# Interface mutations in a minibinder against tRNA1(Val) (adenine(37)-N6)-methyltransferase

The target was tRNA1(Val) (adenine(37)-N6)-methyltransferase from a Saprospiraceae bacterium.

Target sequence: MTPVFKFKKFDVRQEKSAMKVNTDSVLLGSWVEVSDSQKILDIGTGTGLIALMMAQRNETAIIHAVEIDKDAYKEARDNFAQADWCDRLEAFHAPIQTFENGLAPYDFIICNPPFFTGGTLSENQNRSSVRHTVKLPNNELLRSARRLLSKDGRFAVVLPYLEGLRFIEMAKIYGFCLRRQANIYPRADKGINRLLIEFGLHECESVDLTDIIIYQSEASREYTEAYKKLTRAFYLKH

Starting binder sequence: NTEDFVRRLRSYFELYLGVVEEFGETIDRYAEVGDEDPELGDDLLERLVELADDRRQYVDLMRLLINVHAEQRAAAQ

Predicted starting complex, target first:
Amino acid sequence: MTPVFKFKKFDVRQEKSAMKVNTDSVLLGSWVEVSDSQKILDIGTGTGLIALMMAQRNETAIIHAVEIDKDAYKEARDNFAQADWCDRLEAFHAPIQTFENGLAPYDFIICNPPFFTGGTLSENQNRSSVRHTVKLPNNELLRSARRLLSKDGRFAVVLPYLEGLRFIEMAKIYGFCLRRQANIYPRADKGINRLLIEFGLHECESVDLTDIIIYQSEASREYTEAYKKLTRAFYLKH
Amino acid sequence: NTEDFVRRLRSYFELYLGVVEEFGETIDRYAEVGDEDPELGDDLLERLVELADDRRQYVDLMRLLINVHAEQRAAAQ
């Protein structure tokens, strides 16, 4: 039986995609400010989860989703076809570096990139995949997002803490300015393990900085009220 | 601006120092118990590799911040 993850208003099939439904995607998709967006792009959509969340949260936007893996692309397409918002969702099988469809620029771009695991990347197409997961380099993601983003648009990502700090500094080279940042703590007594980051192309007077704590304690595995409230529109039990 | 640059550079430097401190503590712990508890010893060696990688990444982060700032200063002249 193909595994299906159930949310309040849609289901996600996740047999084919390497990136299953995960906390990072739900956090990012719940946290971004998309109510005023009209054209949204989900880069590396995987199962299509973030794109589906955008369609639920924004009643009018056109949402495009790009995926380089053929099987994941087909799964995302099928998930979109099953959803109530299928007329506003479209998946594309393409590398983001060369993606275009005539609807750019987008006024919101969102991405949960896979982690870089290292290895030699330039010699052979398959050598890295044998030993390590290959991901899109951060500079190529930034260049692609900049090419596709409208002048007043926003670009949001979720990243591990240290990689997120580096991404923020690298993004300045491409003209991005930090607007919002959420520090994700697994528990109050632990360090930050993830960043949610939103950029624009215009400087702000101040960065909107927040903390989100996921669990009250590891022993009980109880979620904090703040986390439940943030994700309440999606998770069945929140 | 210079105030924002100095604040961020200081912050990254303090994170770097935290990694260096934990690296030293992990060396000391390995020296104390690494042979007596092989499973813990393996965990400590893995932690040392992780911390070494983190140190390199913080150095790279600080270099990136400095280079971007220097370019912005040159452009403003």

All structures and binding effects described here were predicted by computation, and none was measured.

## 1. Y12R and Y58V

The candidate carrying Y12R and Y58V ranked about level with the starting design, which remained the parent. On binder helix 1, Arg12 kept the tyrosine's contact with target Leu165 but lost its packing and hydrogen bond with target Glu169. On helix 2, the smaller Val58 still reached target Leu162, suggesting that neither aromatic ring was essential here.

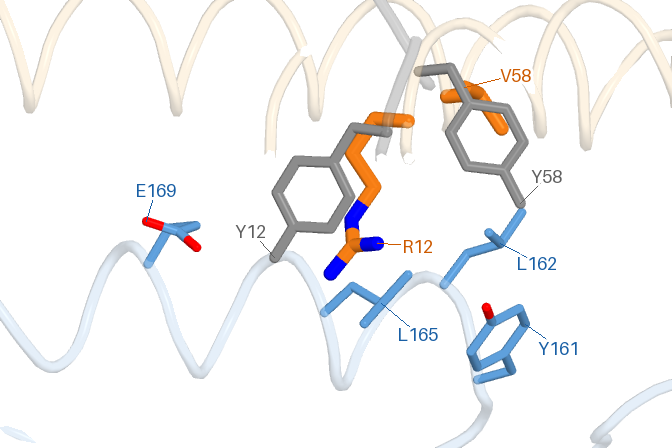
Y12R and Y58V, with old side chains in gray, new ones in orange, and target Tyr161, Leu162, Leu165 and Glu169 in blue. Only one of the repeated predictions is pictured each time, with dashes for its possible hydrogen bonds; the description keeps to bonds found in a majority of the models.

## 2. Q57L and L61I

Together, Q57L and L61I were predicted to weaken binding and were dropped. In the parent's helix 2, Gln57 lay against target Leu162, and Leu61 against target Leu165, Arg166 and Glu169. The candidate could not be placed reliably. Losing a polar group at 57 or branching nearer the backbone at 61 may have spoiled the fit.

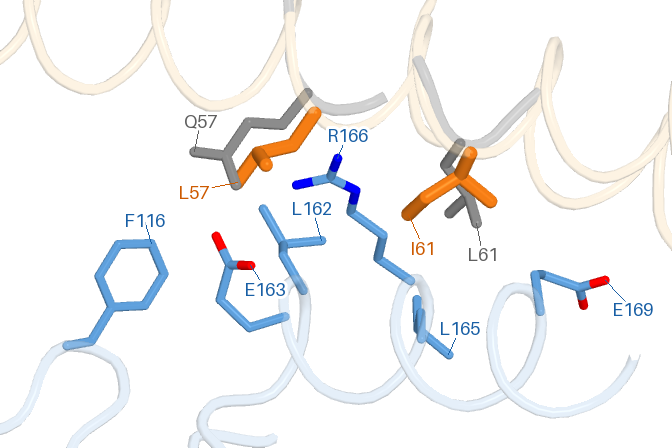
Q57L and L61I near target Leu162, Leu165, Arg166 and Glu169.

## 3. D54N and Y58F

Combining D54N with Y58F left predicted binding essentially unchanged, and the parent was kept. Both helix 2 positions touched target Leu162 before and after mutation. That nonpolar contact apparently needed neither the aspartate's charge nor the tyrosine's hydroxyl.

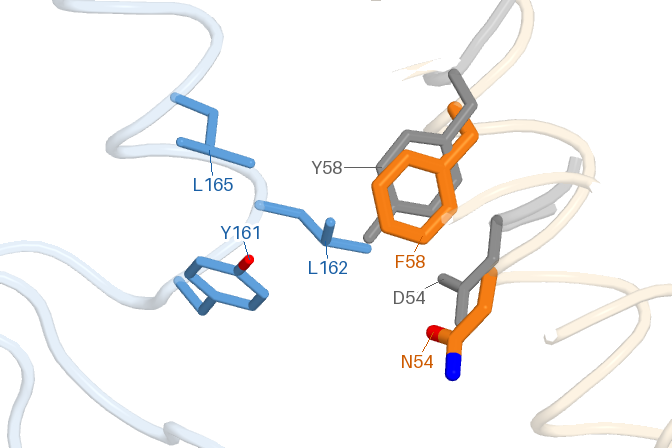
D54N and Y58F beside target Tyr161, Leu162 and Leu165.

## 4. R8K and L15Y

R8K with L15Y gave a poorer predicted binder, which was set aside. On the parent's helix 1, Arg8 formed a salt bridge with target Glu169 near the like-charged target Lys172, while Leu15 rested against target Tyr161. No dependable binding geometry emerged for the candidate. Lysine may have bridged less well than arginine, or tyrosine may have been too bulky at 15.

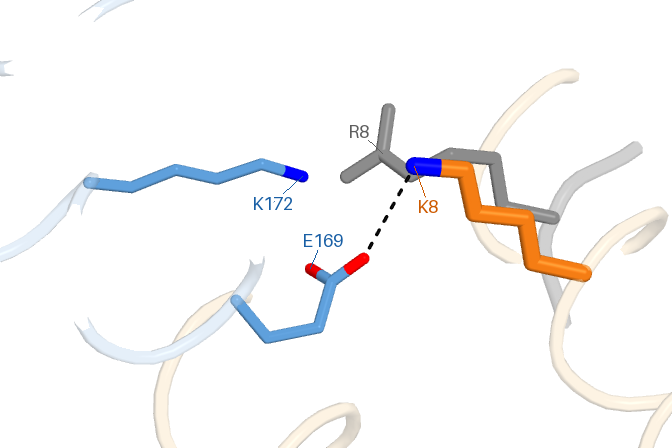
R8K with target Glu169 and Lys172.

## 5. Q57V and L65N

The mutations Q57V and L65N caused a large predicted loss and were discarded. Binder Gln57 had contacted target Leu162, and binder Leu65 had only grazed target Glu169. The new contacts were uncertain, and the old ones hardly explained so large an effect. Both replacements have low helix propensity and might have destabilized helix 2.

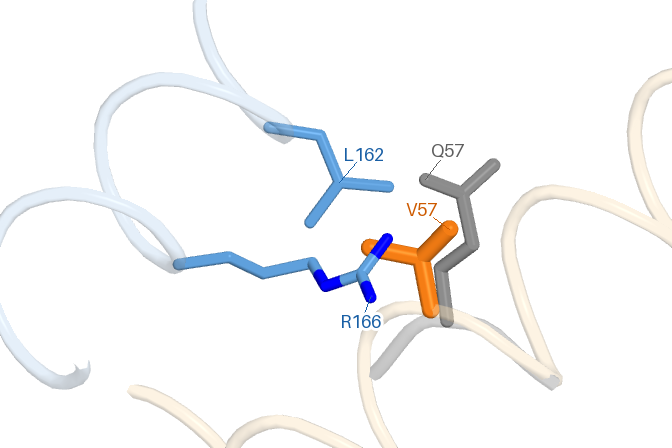
Q57V overlaid on the parent's pose, near target Leu162 and Arg166.

## 6. L64F and L65I

L64F and L65I were jointly predicted to strengthen binding, and this candidate became the parent. On helix 2, Phe64 retained the leucine's contacts with target Glu169 and Met170 and added target Ile173, while Ile65 settled more fully against Glu169. Elsewhere, binder Arg8 gained packing against Glu169, and binder Val68 lost contact with Ile173. The larger ring plausibly covered the nonpolar methionine and isoleucine better, although neither mutation was tested alone.

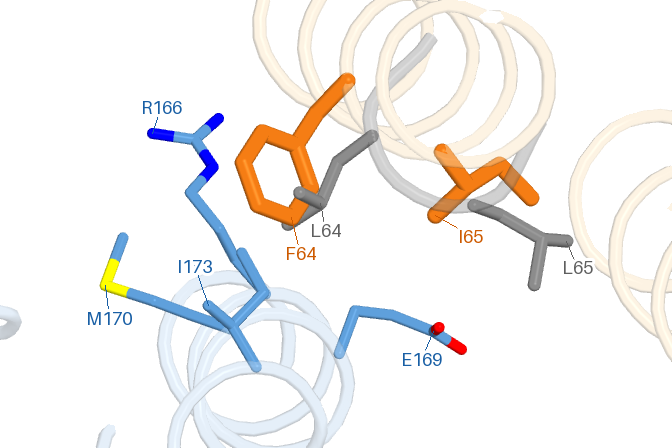
L64F and L65I with target Arg166, Glu169, Met170 and Ile173.

## 7. Y58Q and F64Q

With Y58Q and F64Q, the candidate ranked far worse than the new parent and was not retained. Binder Tyr58 had met target Leu162, and binder Phe64 had spanned target Glu169, Met170 and Ile173. The glutamines could not be located with confidence, but polar amides were probably poor partners for the hydrophobic side chains at these sites.

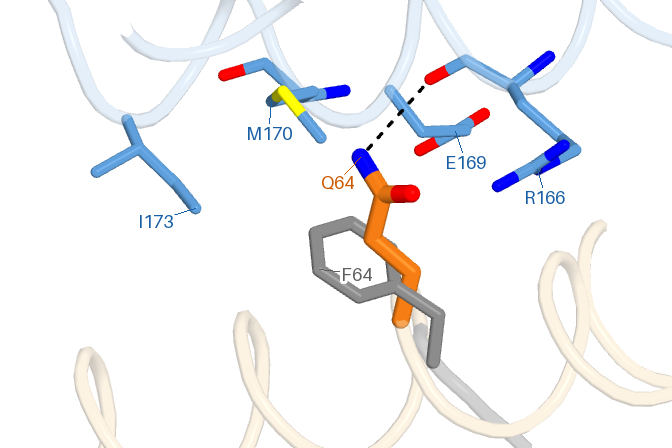
F64Q near target Arg166, Glu169, Met170 and Ile173.

## 8. L15I

The mutation L15I was predicted to diminish binding sharply, so the parent stood. In that parent, binder Leu15 only brushed target Tyr161 and Leu165, and the candidate yielded no reliable complex. Such marginal contacts did not explain the size of the loss.

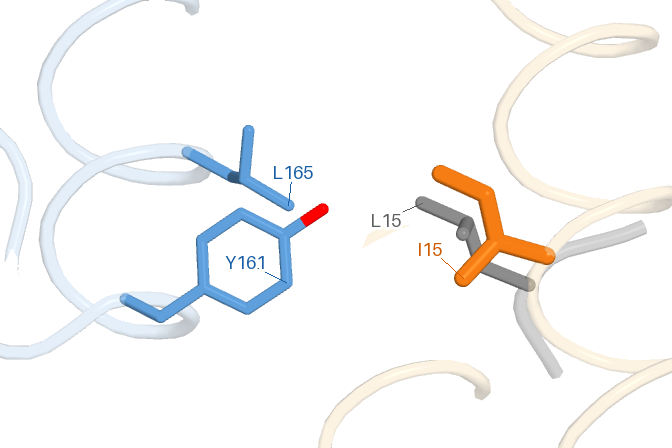
L15I beside target Tyr161 and Leu165.

## 9. R8S and Y12K

Introducing R8S and Y12K produced a much poorer predicted binder, and neither was kept. Both parent residues had engaged target Glu169, Arg8 by a salt bridge and Tyr12 by a hydrogen bond. The candidate's placement was unresolved. Because candidate 1 had tolerated a positive residue at 12, the likelier cause was the short, neutral serine, which could not form the bridge.

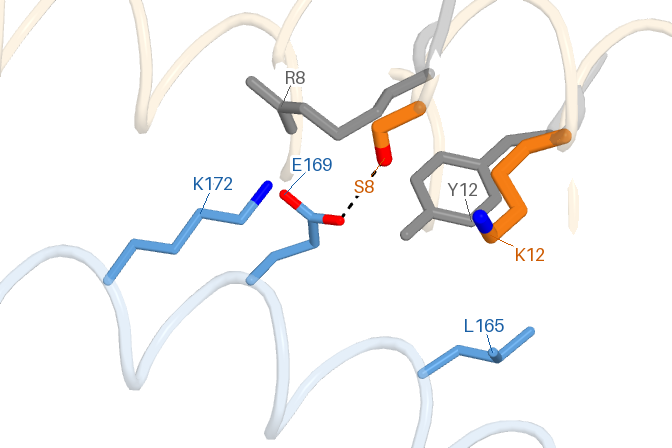
R8S and Y12K with target Leu165, Glu169 and Lys172.

## 10. L15I and D54A

Pairing L15I with D54A brought a predicted gain, and both were carried forward. Binder Ile15 sat more fully against target Tyr161, whereas Ala54 kept little of the aspartate's contact with target Leu162. Binder Glu22 gained a hydrogen bond to the backbone of target Gly191, and binder Asp60 met target Arg166. Packing was lost between binder Tyr58 and target Leu162, and between binder Leu61 and target Glu169.

Only D54A distinguished this candidate from candidate 8, so it accounted for the reversal when Ile15 was present. A small, helix-favoring alanine may have let the binder settle differently, but its effect without Ile15 was not tested.

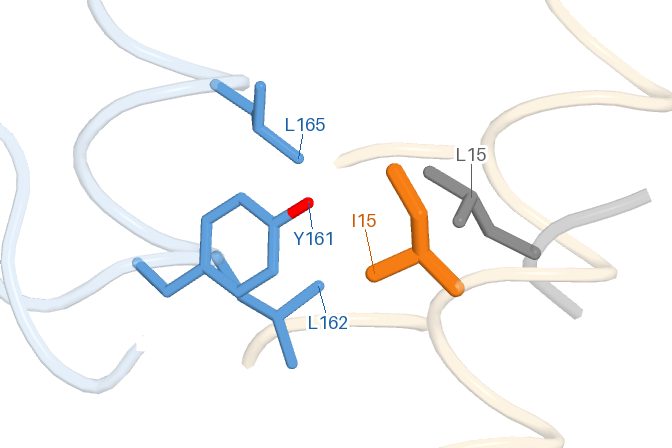
L15I near target Tyr161, Leu162 and Leu165.

## 11. Y58L

Y58L was predicted to boost binding and was incorporated into the parent. Binder Tyr58 had been left skimming target Leu162, and Leu58 restored close contact, probably because the two aliphatic side chains fitted together more snugly. Binder Leu61 regained target Glu169, while the recently acquired contacts of binder Glu22 and Asp60 disappeared, suggesting that they were dispensable.

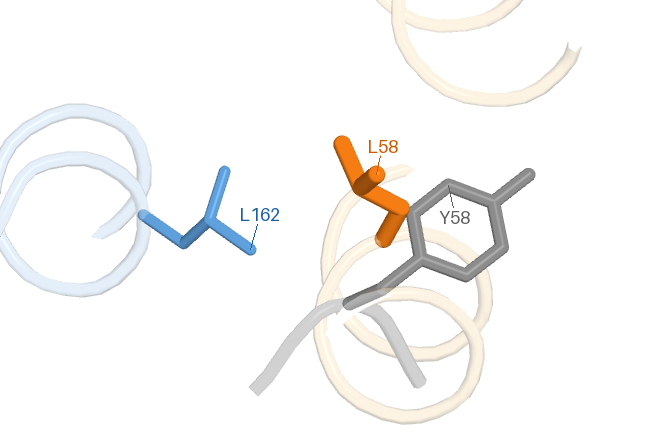
Y58L beside target Leu162.

## 12. R8H and L58E

The candidate with R8H and L58E ranked far worse and was rejected. Its position on the target was uncertain. Histidine, shorter and mostly neutral, was unlikely to preserve the salt bridge from binder Arg8 to target Glu169, and Glu58 would have put a charge against target Leu162. Either mutation could have driven the loss.

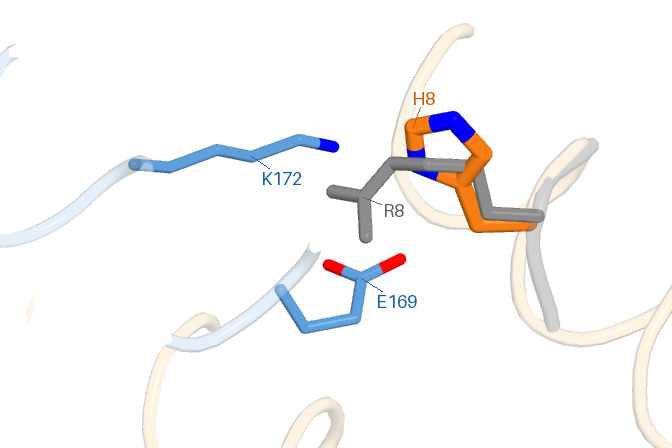
R8H overlaid on the parent's pose, with target Glu169 and Lys172.

## 13. R8Y

R8Y was predicted to weaken binding greatly, leaving the parent in place. Binder Arg8 had both lain against target Glu169 and paired with its charge, whereas no trustworthy contacts could be assigned to Tyr8. This single mutation isolated position 8 and suggested that the salt bridge outweighed any repulsion from target Lys172.

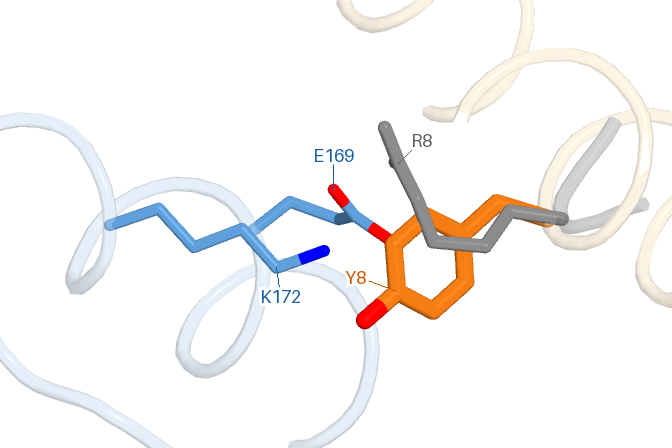
R8Y superimposed on the parent's pose, near target Glu169 and Lys172.

## 14. Q57Y

The Q57Y candidate was a poorer predicted binder and was not adopted. Binder Tyr57 kept the glutamine's contact with target Leu162 and also reached target Glu163 and Arg166. The broader contact did not explain the loss, though the ring may have shielded these charged residues from water without compensating them.

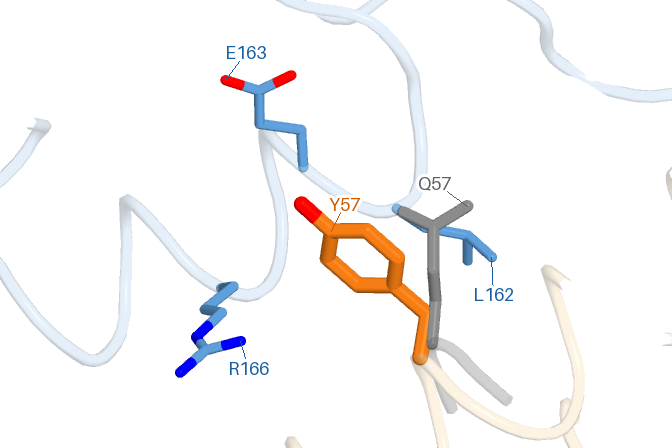
Q57Y with target Leu162, Glu163 and Arg166.

## 15. A54N and Q57R

A54N and Q57R made no appreciable difference to predicted binding, and the parent was retained. Binder Asn54 met target Leu162 more fully than alanine had. Binder Arg57 kept the glutamine's contact with that leucine and added a salt bridge to target Glu163, whose benefit may have been offset by the cost of desolvating and ordering the side chains.

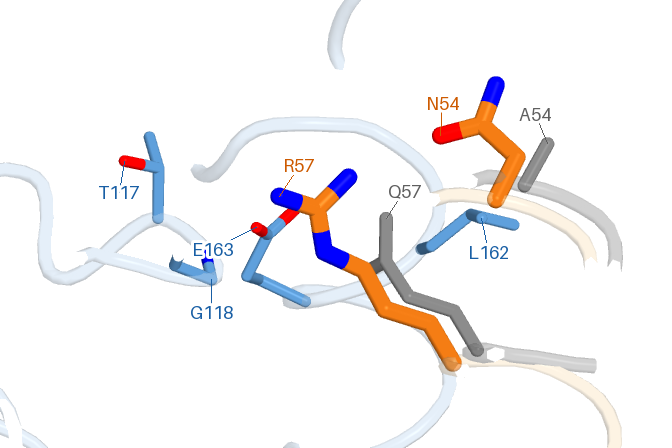
A54N and Q57R near target Thr117, Gly118, Leu162 and Glu163.

## Final design and target preferences

Candidate 11 was the best overall. It carried L15I, D54A, Y58L, L64F and L65I, ranked far better than the starting design, and had a confidently predicted interface.

Final binder sequence: NTEDFVRRLRSYFEIYLGVVEEFGETIDRYAEVGDEDPELGDDLLERLVELADARRQLVDLMRFIINVHAEQRAAAQ

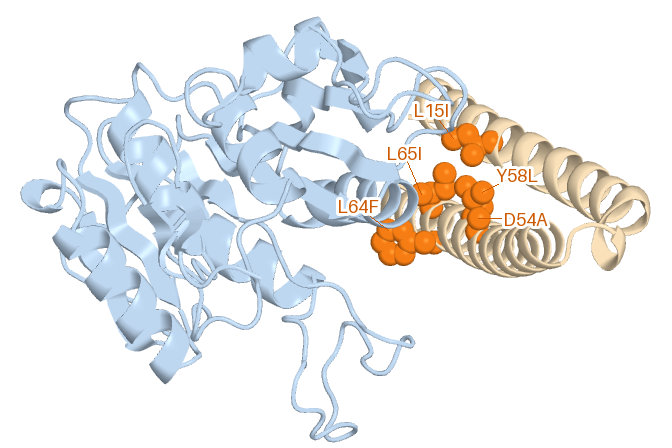
The final complex, with the target in pale blue, the binder in pale orange and side chains that differ from the start as orange spheres.

The predictions favored a largely hydrophobic binder face along the target's helical stretch from Tyr161 to Ile173, together with binder Arg8 paired to target Glu169. On that face, binder Leu58 met target Leu162, binder Leu61 covered target Leu165, Arg166 and Glu169, and binder Phe64, introduced with Ile65, extended to target Met170 and Ile173. Binder Ile15 against target Tyr161 was a gain with Ala54 but a large loss with Asp54. Binder Tyr12 hydrogen-bonded to target Glu169 yet appeared replaceable by arginine, and position 57 seemed to suit a flexible polar residue such as glutamine or arginine.

The predictions disfavored replacing binder Arg8 or placing tyrosine at 57. On the less certain evidence of paired mutations, they also argued against aliphatic residues at 57 and against amide or acidic side chains in place of the hydrophobic ones at 58, 64 and 65.